# A helical minibinder against UPF0102 protein EPN81_02375

The site on UPF0102 protein EPN81_02375, from the Patescibacteria group, posed a problem of mixed chemistry. Leucines and tryptophans lay among charged side chains and exposed backbone, so a binder had to cover greasy surface while accommodating polar groups that would otherwise bond to water.

Target sequence: MDDRRRFGNAGEQLAAEFLQSQGLRVIERQYKKTFGEIDLICQDGDEVVFVEVKSRSTFAFGYPEDSVTPQKIRHILRVAQGYLLETKQAHLPWRIDVLAIEFQEAPPKITHIKNIDIPERFW

Starting binder sequence: SRLEKIRRLLMKMAFTVPLLPPQSIQQIKEAKEEIEKQDLSEEEKLELILEAAKELVKQNSEDMLKNFERLKKANQ

Co-folded model of the target and the binder:
């Protein structure tokens, strides 16, 4: 197995372990459709949580590279809508979280951005 | 704040409501009009609208999935 693939899997696994330690239950990993993908799908009580996992660079002067681009947001929203309808959860609360991981620290530093704001024009 | 949380939930619901059958969309419009007449706080009114929308989405989930898949196919 390539070290890069193993390292990427370690990041997703670290994210999953962190979210579980916060009381979330991980339901799906690398949930893919032809029009997009979601890194992790979790349950937080009765709320469905769609999680984007990103590597964060500290050289960005505190400016978060953990931002999600508008195009990425739109892809996540379409995949999420399909998931919620397929699982009959579209009437339940849901949110999108970003988990930024800084691997340059030991242990890696995790920033959990809960319930990112989605401007109306992205819908 | 609770009001801001309710508004965000309504925005998320509005993303999904267009997939409802037309009769159900009309039901939400009528419920909104009736609720707006009530002597209630803005928060209470929005909560009632949210609950009405959630109930209709729950009741129509199969039709909504069919509509979602139809629109996805048309975009391919």

All structures and binding outcomes described here were predicted, and none was measured.

The starting binder met the target with helices 1, 3 and 4. Each round changed the parent, meaning the best design up to that point, and was judged against it.

## Helix 1 and the target's 88–91 loop

Round 1 made the change K12L in helix 1, and computed binding went down sharply. The lysine had lain against target W94 and W123 while hydrogen bonding to N115 and the backbone of W94. The variant could not be placed on the target reliably. A leucine side chain cannot donate hydrogen bonds, which probably contributed to the loss.

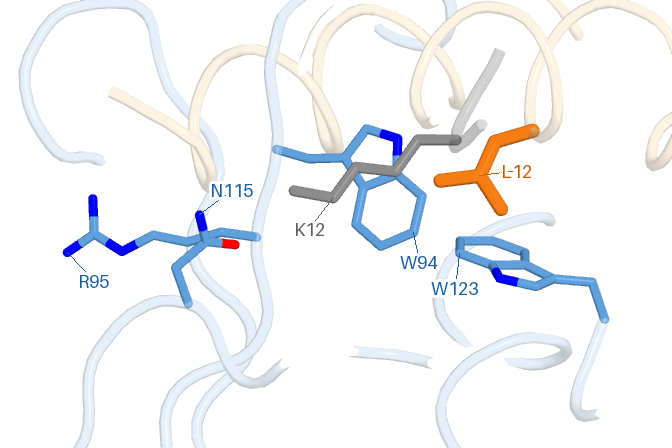
K12L laid onto the parent's pose, with the old side chain gray, the new one orange, and target W94, R95, N115 and W123 blue. The close-ups each come from a single predicted structure, whose polar contacts are dashed; the description keeps to bonds found in a majority of the models.

Round 2 introduced S61P in helix 4, and the modelled interface improved. Serine had only grazed target K88, whereas proline rested against it, and binder R8 gained a hydrogen bond to the backbone of target I116. The ring may have supplied nonpolar surface while steadying the start of the helix, where proline is often tolerated. This design became the parent.

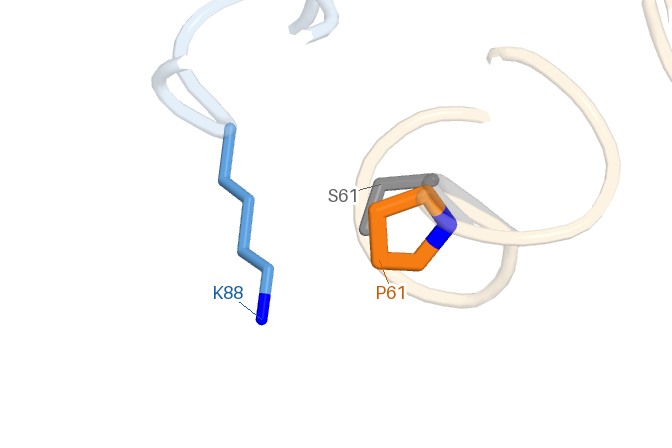
S61P beside target K88.

Round 3 combined M11L and L19Q in helix 1, and the modelled interface deteriorated badly. Binder M11 had reached target E120 and W123, but leucine merely brushed W123, and glutamine at 19 gave up the contact with target Q81. The binder shifted, and its R8 lost hydrogen bonds to the backbone of target N115 and I116. Either the shorter reach at 11 or the added polarity at 19 could have been responsible.

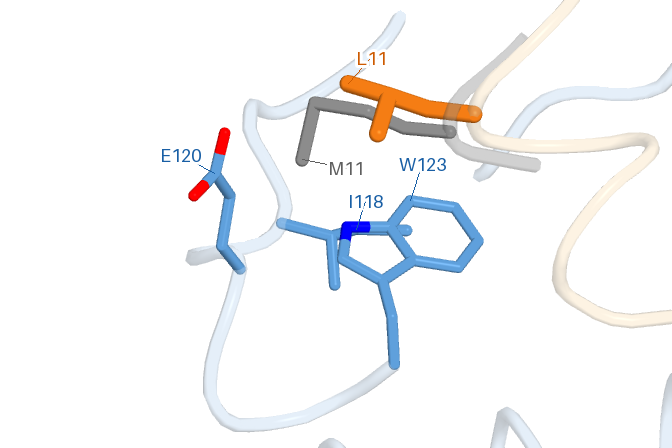
M11L with target I118, E120 and W123.

Round 4 paired M13F in helix 1 with K58E in helix 3, and computed binding went down. Position 13 traded a marginal contact with target A90 for packing against H91, while glutamate at 58 touched H91 as lysine had. These contacts did not explain the decline, and the effects of ring bulk and charge reversal could not be separated.

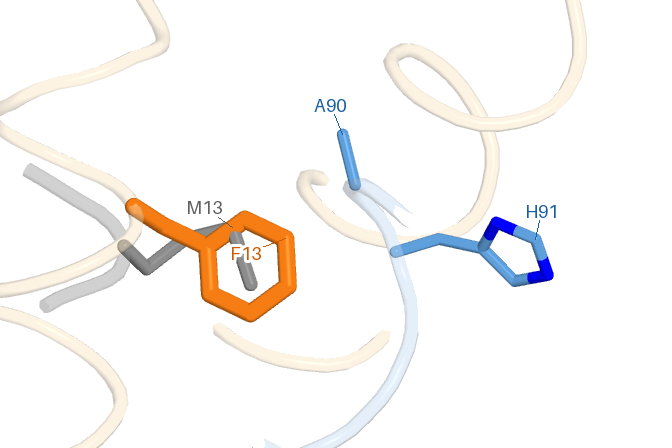
M13F near target A90 and H91.

Round 5 tried L10M in helix 1 with V57Q in helix 3, and the modelled interface deteriorated. Neither residue at 10 engaged the target consistently. Binder V57 had covered target A90 and H91, whereas glutamine kept only H91. Elsewhere, binder L19 moved from target Q81 to L85, and binder F15 picked up target W94. A polar amide may have suited the methyl group of A90 less well than valine did, though V57Q was never tested alone.

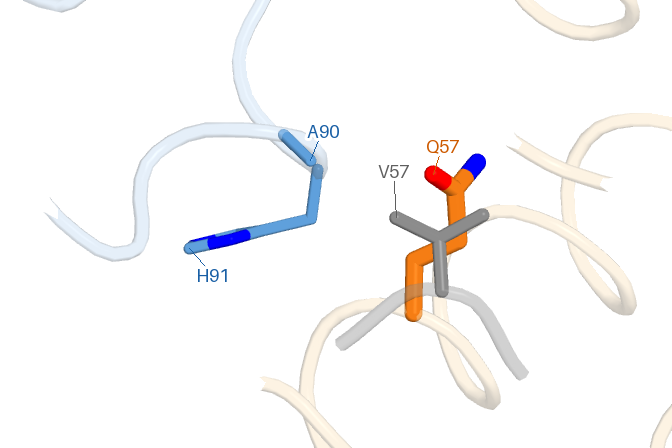
V57Q with target A90 and H91.

Round 6 put K54P and K58I into helix 3, and computed binding went down steeply. In the parent, K58 had leaned on target H91 and K54 had just reached it. The variant had no dependable placement. Proline within a helix removes a backbone hydrogen bond and may have distorted this one, but the isoleucine could also have contributed.

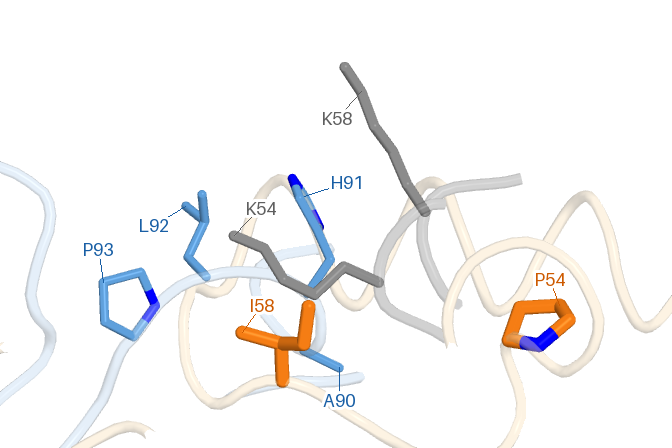
K54P and K58I laid onto the parent's pose, near target A90, H91, L92 and P93.

Round 7 made L10V and A14P in helix 1, and the modelled interface deteriorated severely. Neither position had a lasting target contact before or after. Even so, binder R8 lost its bond to the backbone of target I116 and binder M11 left target W123, while binder F15 gained target W94. Valine and especially proline are poorer helix formers than the residues they replaced, so the damage plausibly travelled through the helix.

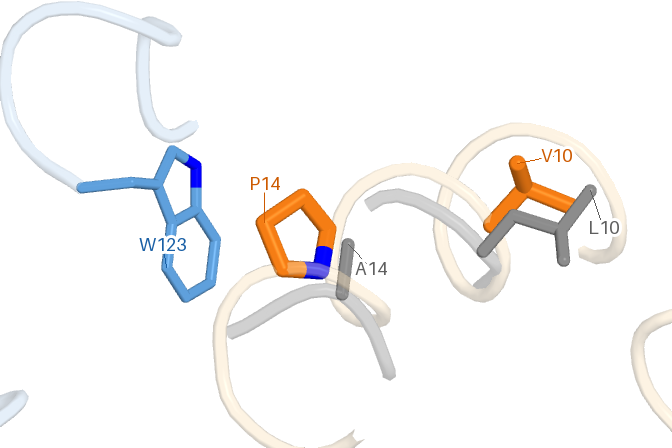
L10V and A14P, shown with target W123.

## Helix 4 and the surface around target L85

Round 8 joined A14Q in helix 1 to F68W in helix 4, and computed binding went down. Position 14 stayed clear of the target. Tryptophan kept the phenylalanine's contacts with target Q81, G82 and L85, reached F35 and hydrogen bonded to Q81. Helix 1 also gained contacts, and binder E69 no longer sat near the like charge of target E86. These apparent gains left the result unexplained.

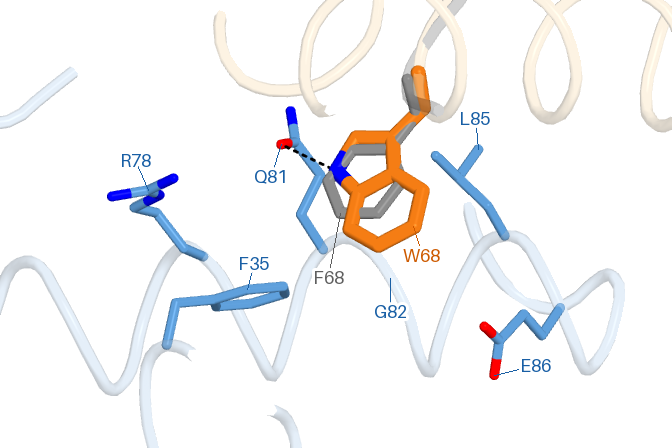
F68W among target F35, R78, Q81, G82, L85 and E86.

Round 9 tested F68D alone, and computed binding went down by a wide margin. Aspartate retained target L85 but lost Q81 and G82. New packing and a backbone hydrogen bond from binder K72 to target R78 did not compensate. Because glycine has no side chain, G82 probably left a shallow hollow that suited a flat ring better than a small, strongly hydrated carboxylate.

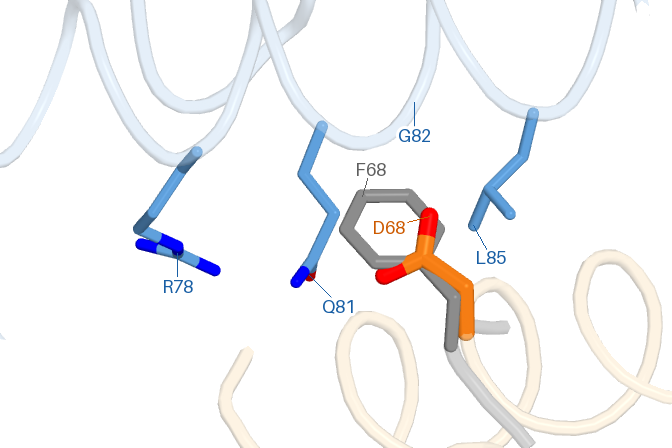
F68D with target R78, Q81, G82 and L85.

Round 10 made M64Q in helix 4, and the modelled interface deteriorated greatly. Glutamine still touched target L85, as methionine had. Binder R8 lost its bond to the backbone of target I116, while binder M13 gained target H91. With side chains of such similar size, the likely cost was holding a polar amide against a leucine side chain that offered it no hydrogen bond.

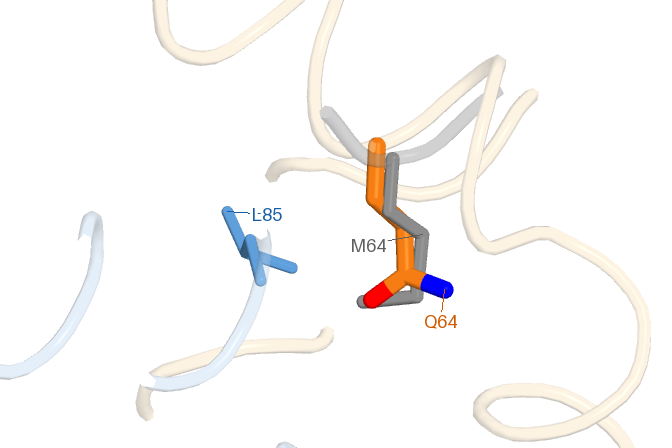
M64Q beside target L85.

## Target W94 and the neighbouring helix and loop

Round 11 returned to helix 1 with K12M, and computed binding went down heavily. Methionine lost the lysine's hydrogen bonds to target W94 and N115 and only skimmed A90 and H91. The binder moved, bringing its M11 and F15 onto target W94, while its R8 lost the bonds to the target's N115 and I116 backbone and the salt bridge to D117. Together with K12L, this suggested that the position needed lysine's charged tip as well as its carbon chain.

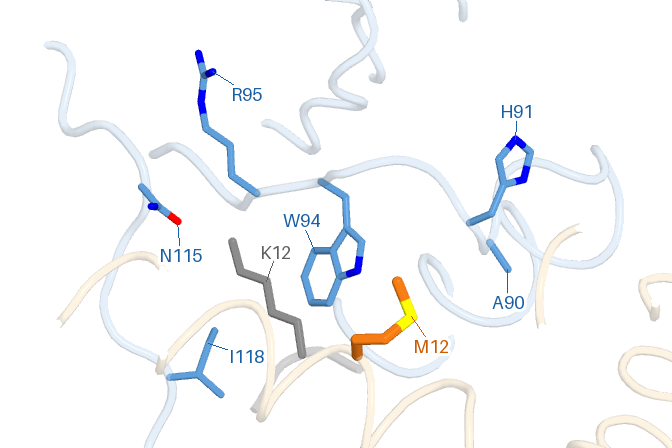
K12M with target A90, H91, W94, R95, N115 and I118.

Round 12 combined M64I and F68A in helix 4, and the modelled interface deteriorated drastically. Between them, the original residues had covered target Q81, G82 and L85. No trustworthy bound arrangement emerged for the variant. Removing the ring was a plausible cause, given round 9, but the branched isoleucine's share remained unknown.

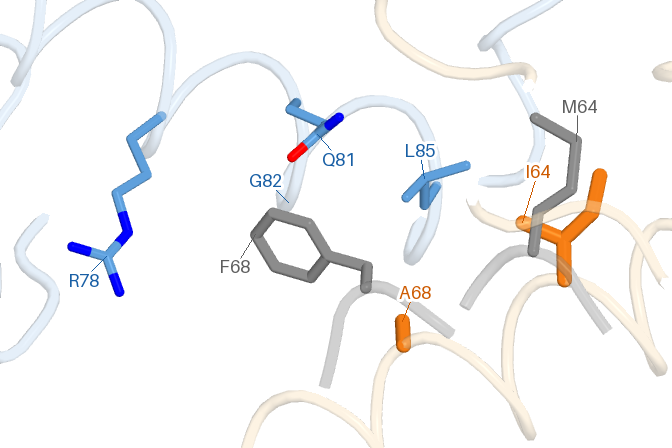
M64I and F68A with target R78, Q81, G82 and L85.

Round 13 tried K58R in helix 3, and computed binding stayed about level. Arginine lay against target H91 just as lysine had, suggesting that either long, positively charged side chain could serve there. The parent was kept, still carrying only S61P.

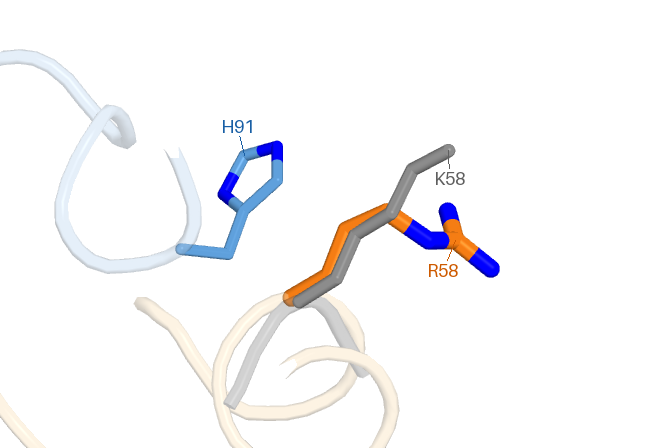
K58R beside target H91.

Round 14 brought together T16F in helix 1 and V57I in helix 3, and computed binding went up. Threonine had made only glancing contact with target Q81 and A90. Phenylalanine settled among Q81, L84, L85, A90 and W94, and the adjacent binder F15 also gained W94. Isoleucine kept valine's contacts with target A90 and H91. The ring appeared to fill a largely nonpolar pocket between the target's helix, loop and strand, although neither change was tested alone. Both were carried into the new parent.

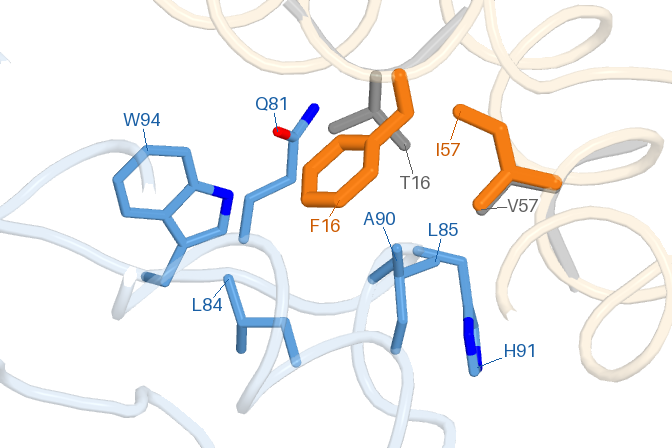
T16F and V57I among target Q81, L84, L85, A90, H91 and W94.

Round 15 paired K58E in helix 3 with M64K in helix 4, and the modelled interface deteriorated sharply. The new residues still touched target H91 and L85, respectively. However, binder R8 lost its bonds to the backbone of target N115 and I116, and binder K12 lost its bond to N115. A charge against L85 was probably unfavorable, in keeping with M64Q, but K58E had also featured in an earlier decline and could not be cleared.

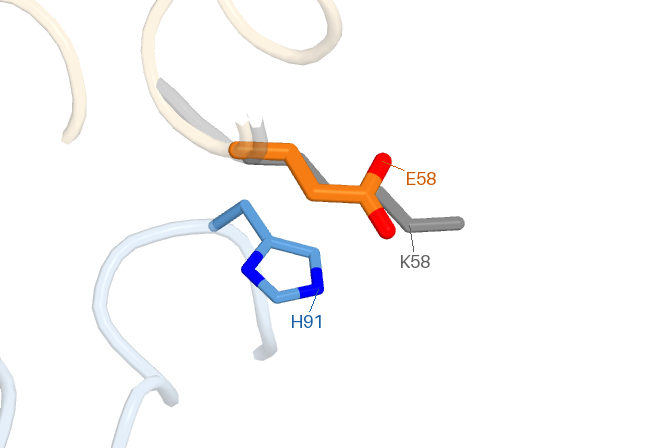
K58E beside target H91.

Round 16 made F68T in helix 4, and computed binding went down a long way. In this parent the ring had spanned target F35, Q81, G82 and L85, whereas threonine scarcely reached Q81 and L85. Since a small neutral residue fared poorly too, the earlier aspartate result probably reflected lost coverage and not charge alone.

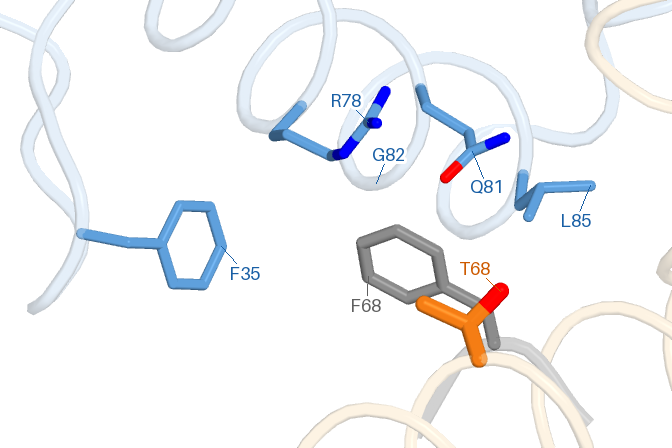
F68T with target F35, R78, Q81, G82 and L85.

Round 17 tested F16R in helix 1, and the modelled interface deteriorated greatly. Arginine kept target A90 and W94 and hydrogen bonded to the A90 backbone, but gave up Q81, L84 and L85. Binder F15 lost its backbone bond to target Q81 and its contact with W94, and binder F68 lost target F35. The new bond apparently could not repay the cost of replacing a ring with a charge in this greasy pocket.

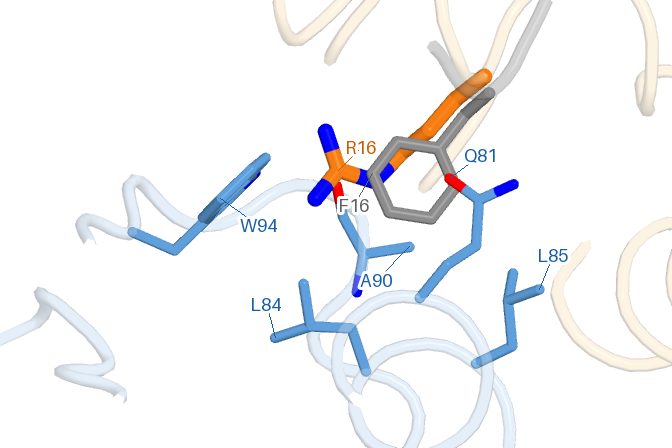
F16R among target Q81, L84, L85, A90 and W94.

## The interface as a whole

The best design came from round 14 and carried T16F, V57I and S61P. Its computed binding was far above that of the starting design, and its interface was predicted with confidence.

Final binder sequence: SRLEKIRRLLMKMAFFVPLLPPQSIQQIKEAKEEIEKQDLSEEEKLELILEAAKELIKQNPEDMLKNFERLKKANQ

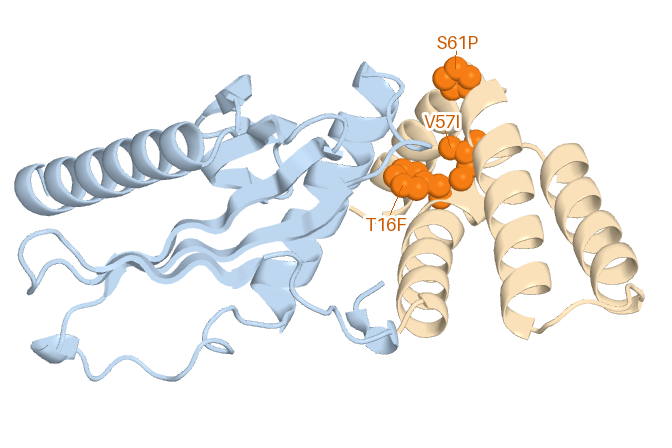
The final complex, with the target pale blue, the binder pale orange, and the side chains changed by T16F, V57I and S61P as orange spheres.

The predictions favored a nonpolar core with polar anchors beside it. In the core, binder F15, F16 and F68 surrounded target Q81, with F16 reaching L84, L85 and W94. Binder M64 covered target L85, and binder M11 met target W123. The anchors were binder K12, bonded to target N115 and the W94 backbone, and binder R8, which engaged target N115 through D117 but was never itself varied.

Along the target's 88–91 loop, the preferred binder had proline at 61, a branched nonpolar residue at 57, and lysine at 58, where arginine served about equally well. The models disfavored nonpolar replacements at 12, arginine at 16, polar residues at 64 and small residues at 68. On the weaker evidence of paired changes, they also argued against proline at 14 or 54 and gave no support for enlarging F68 to tryptophan.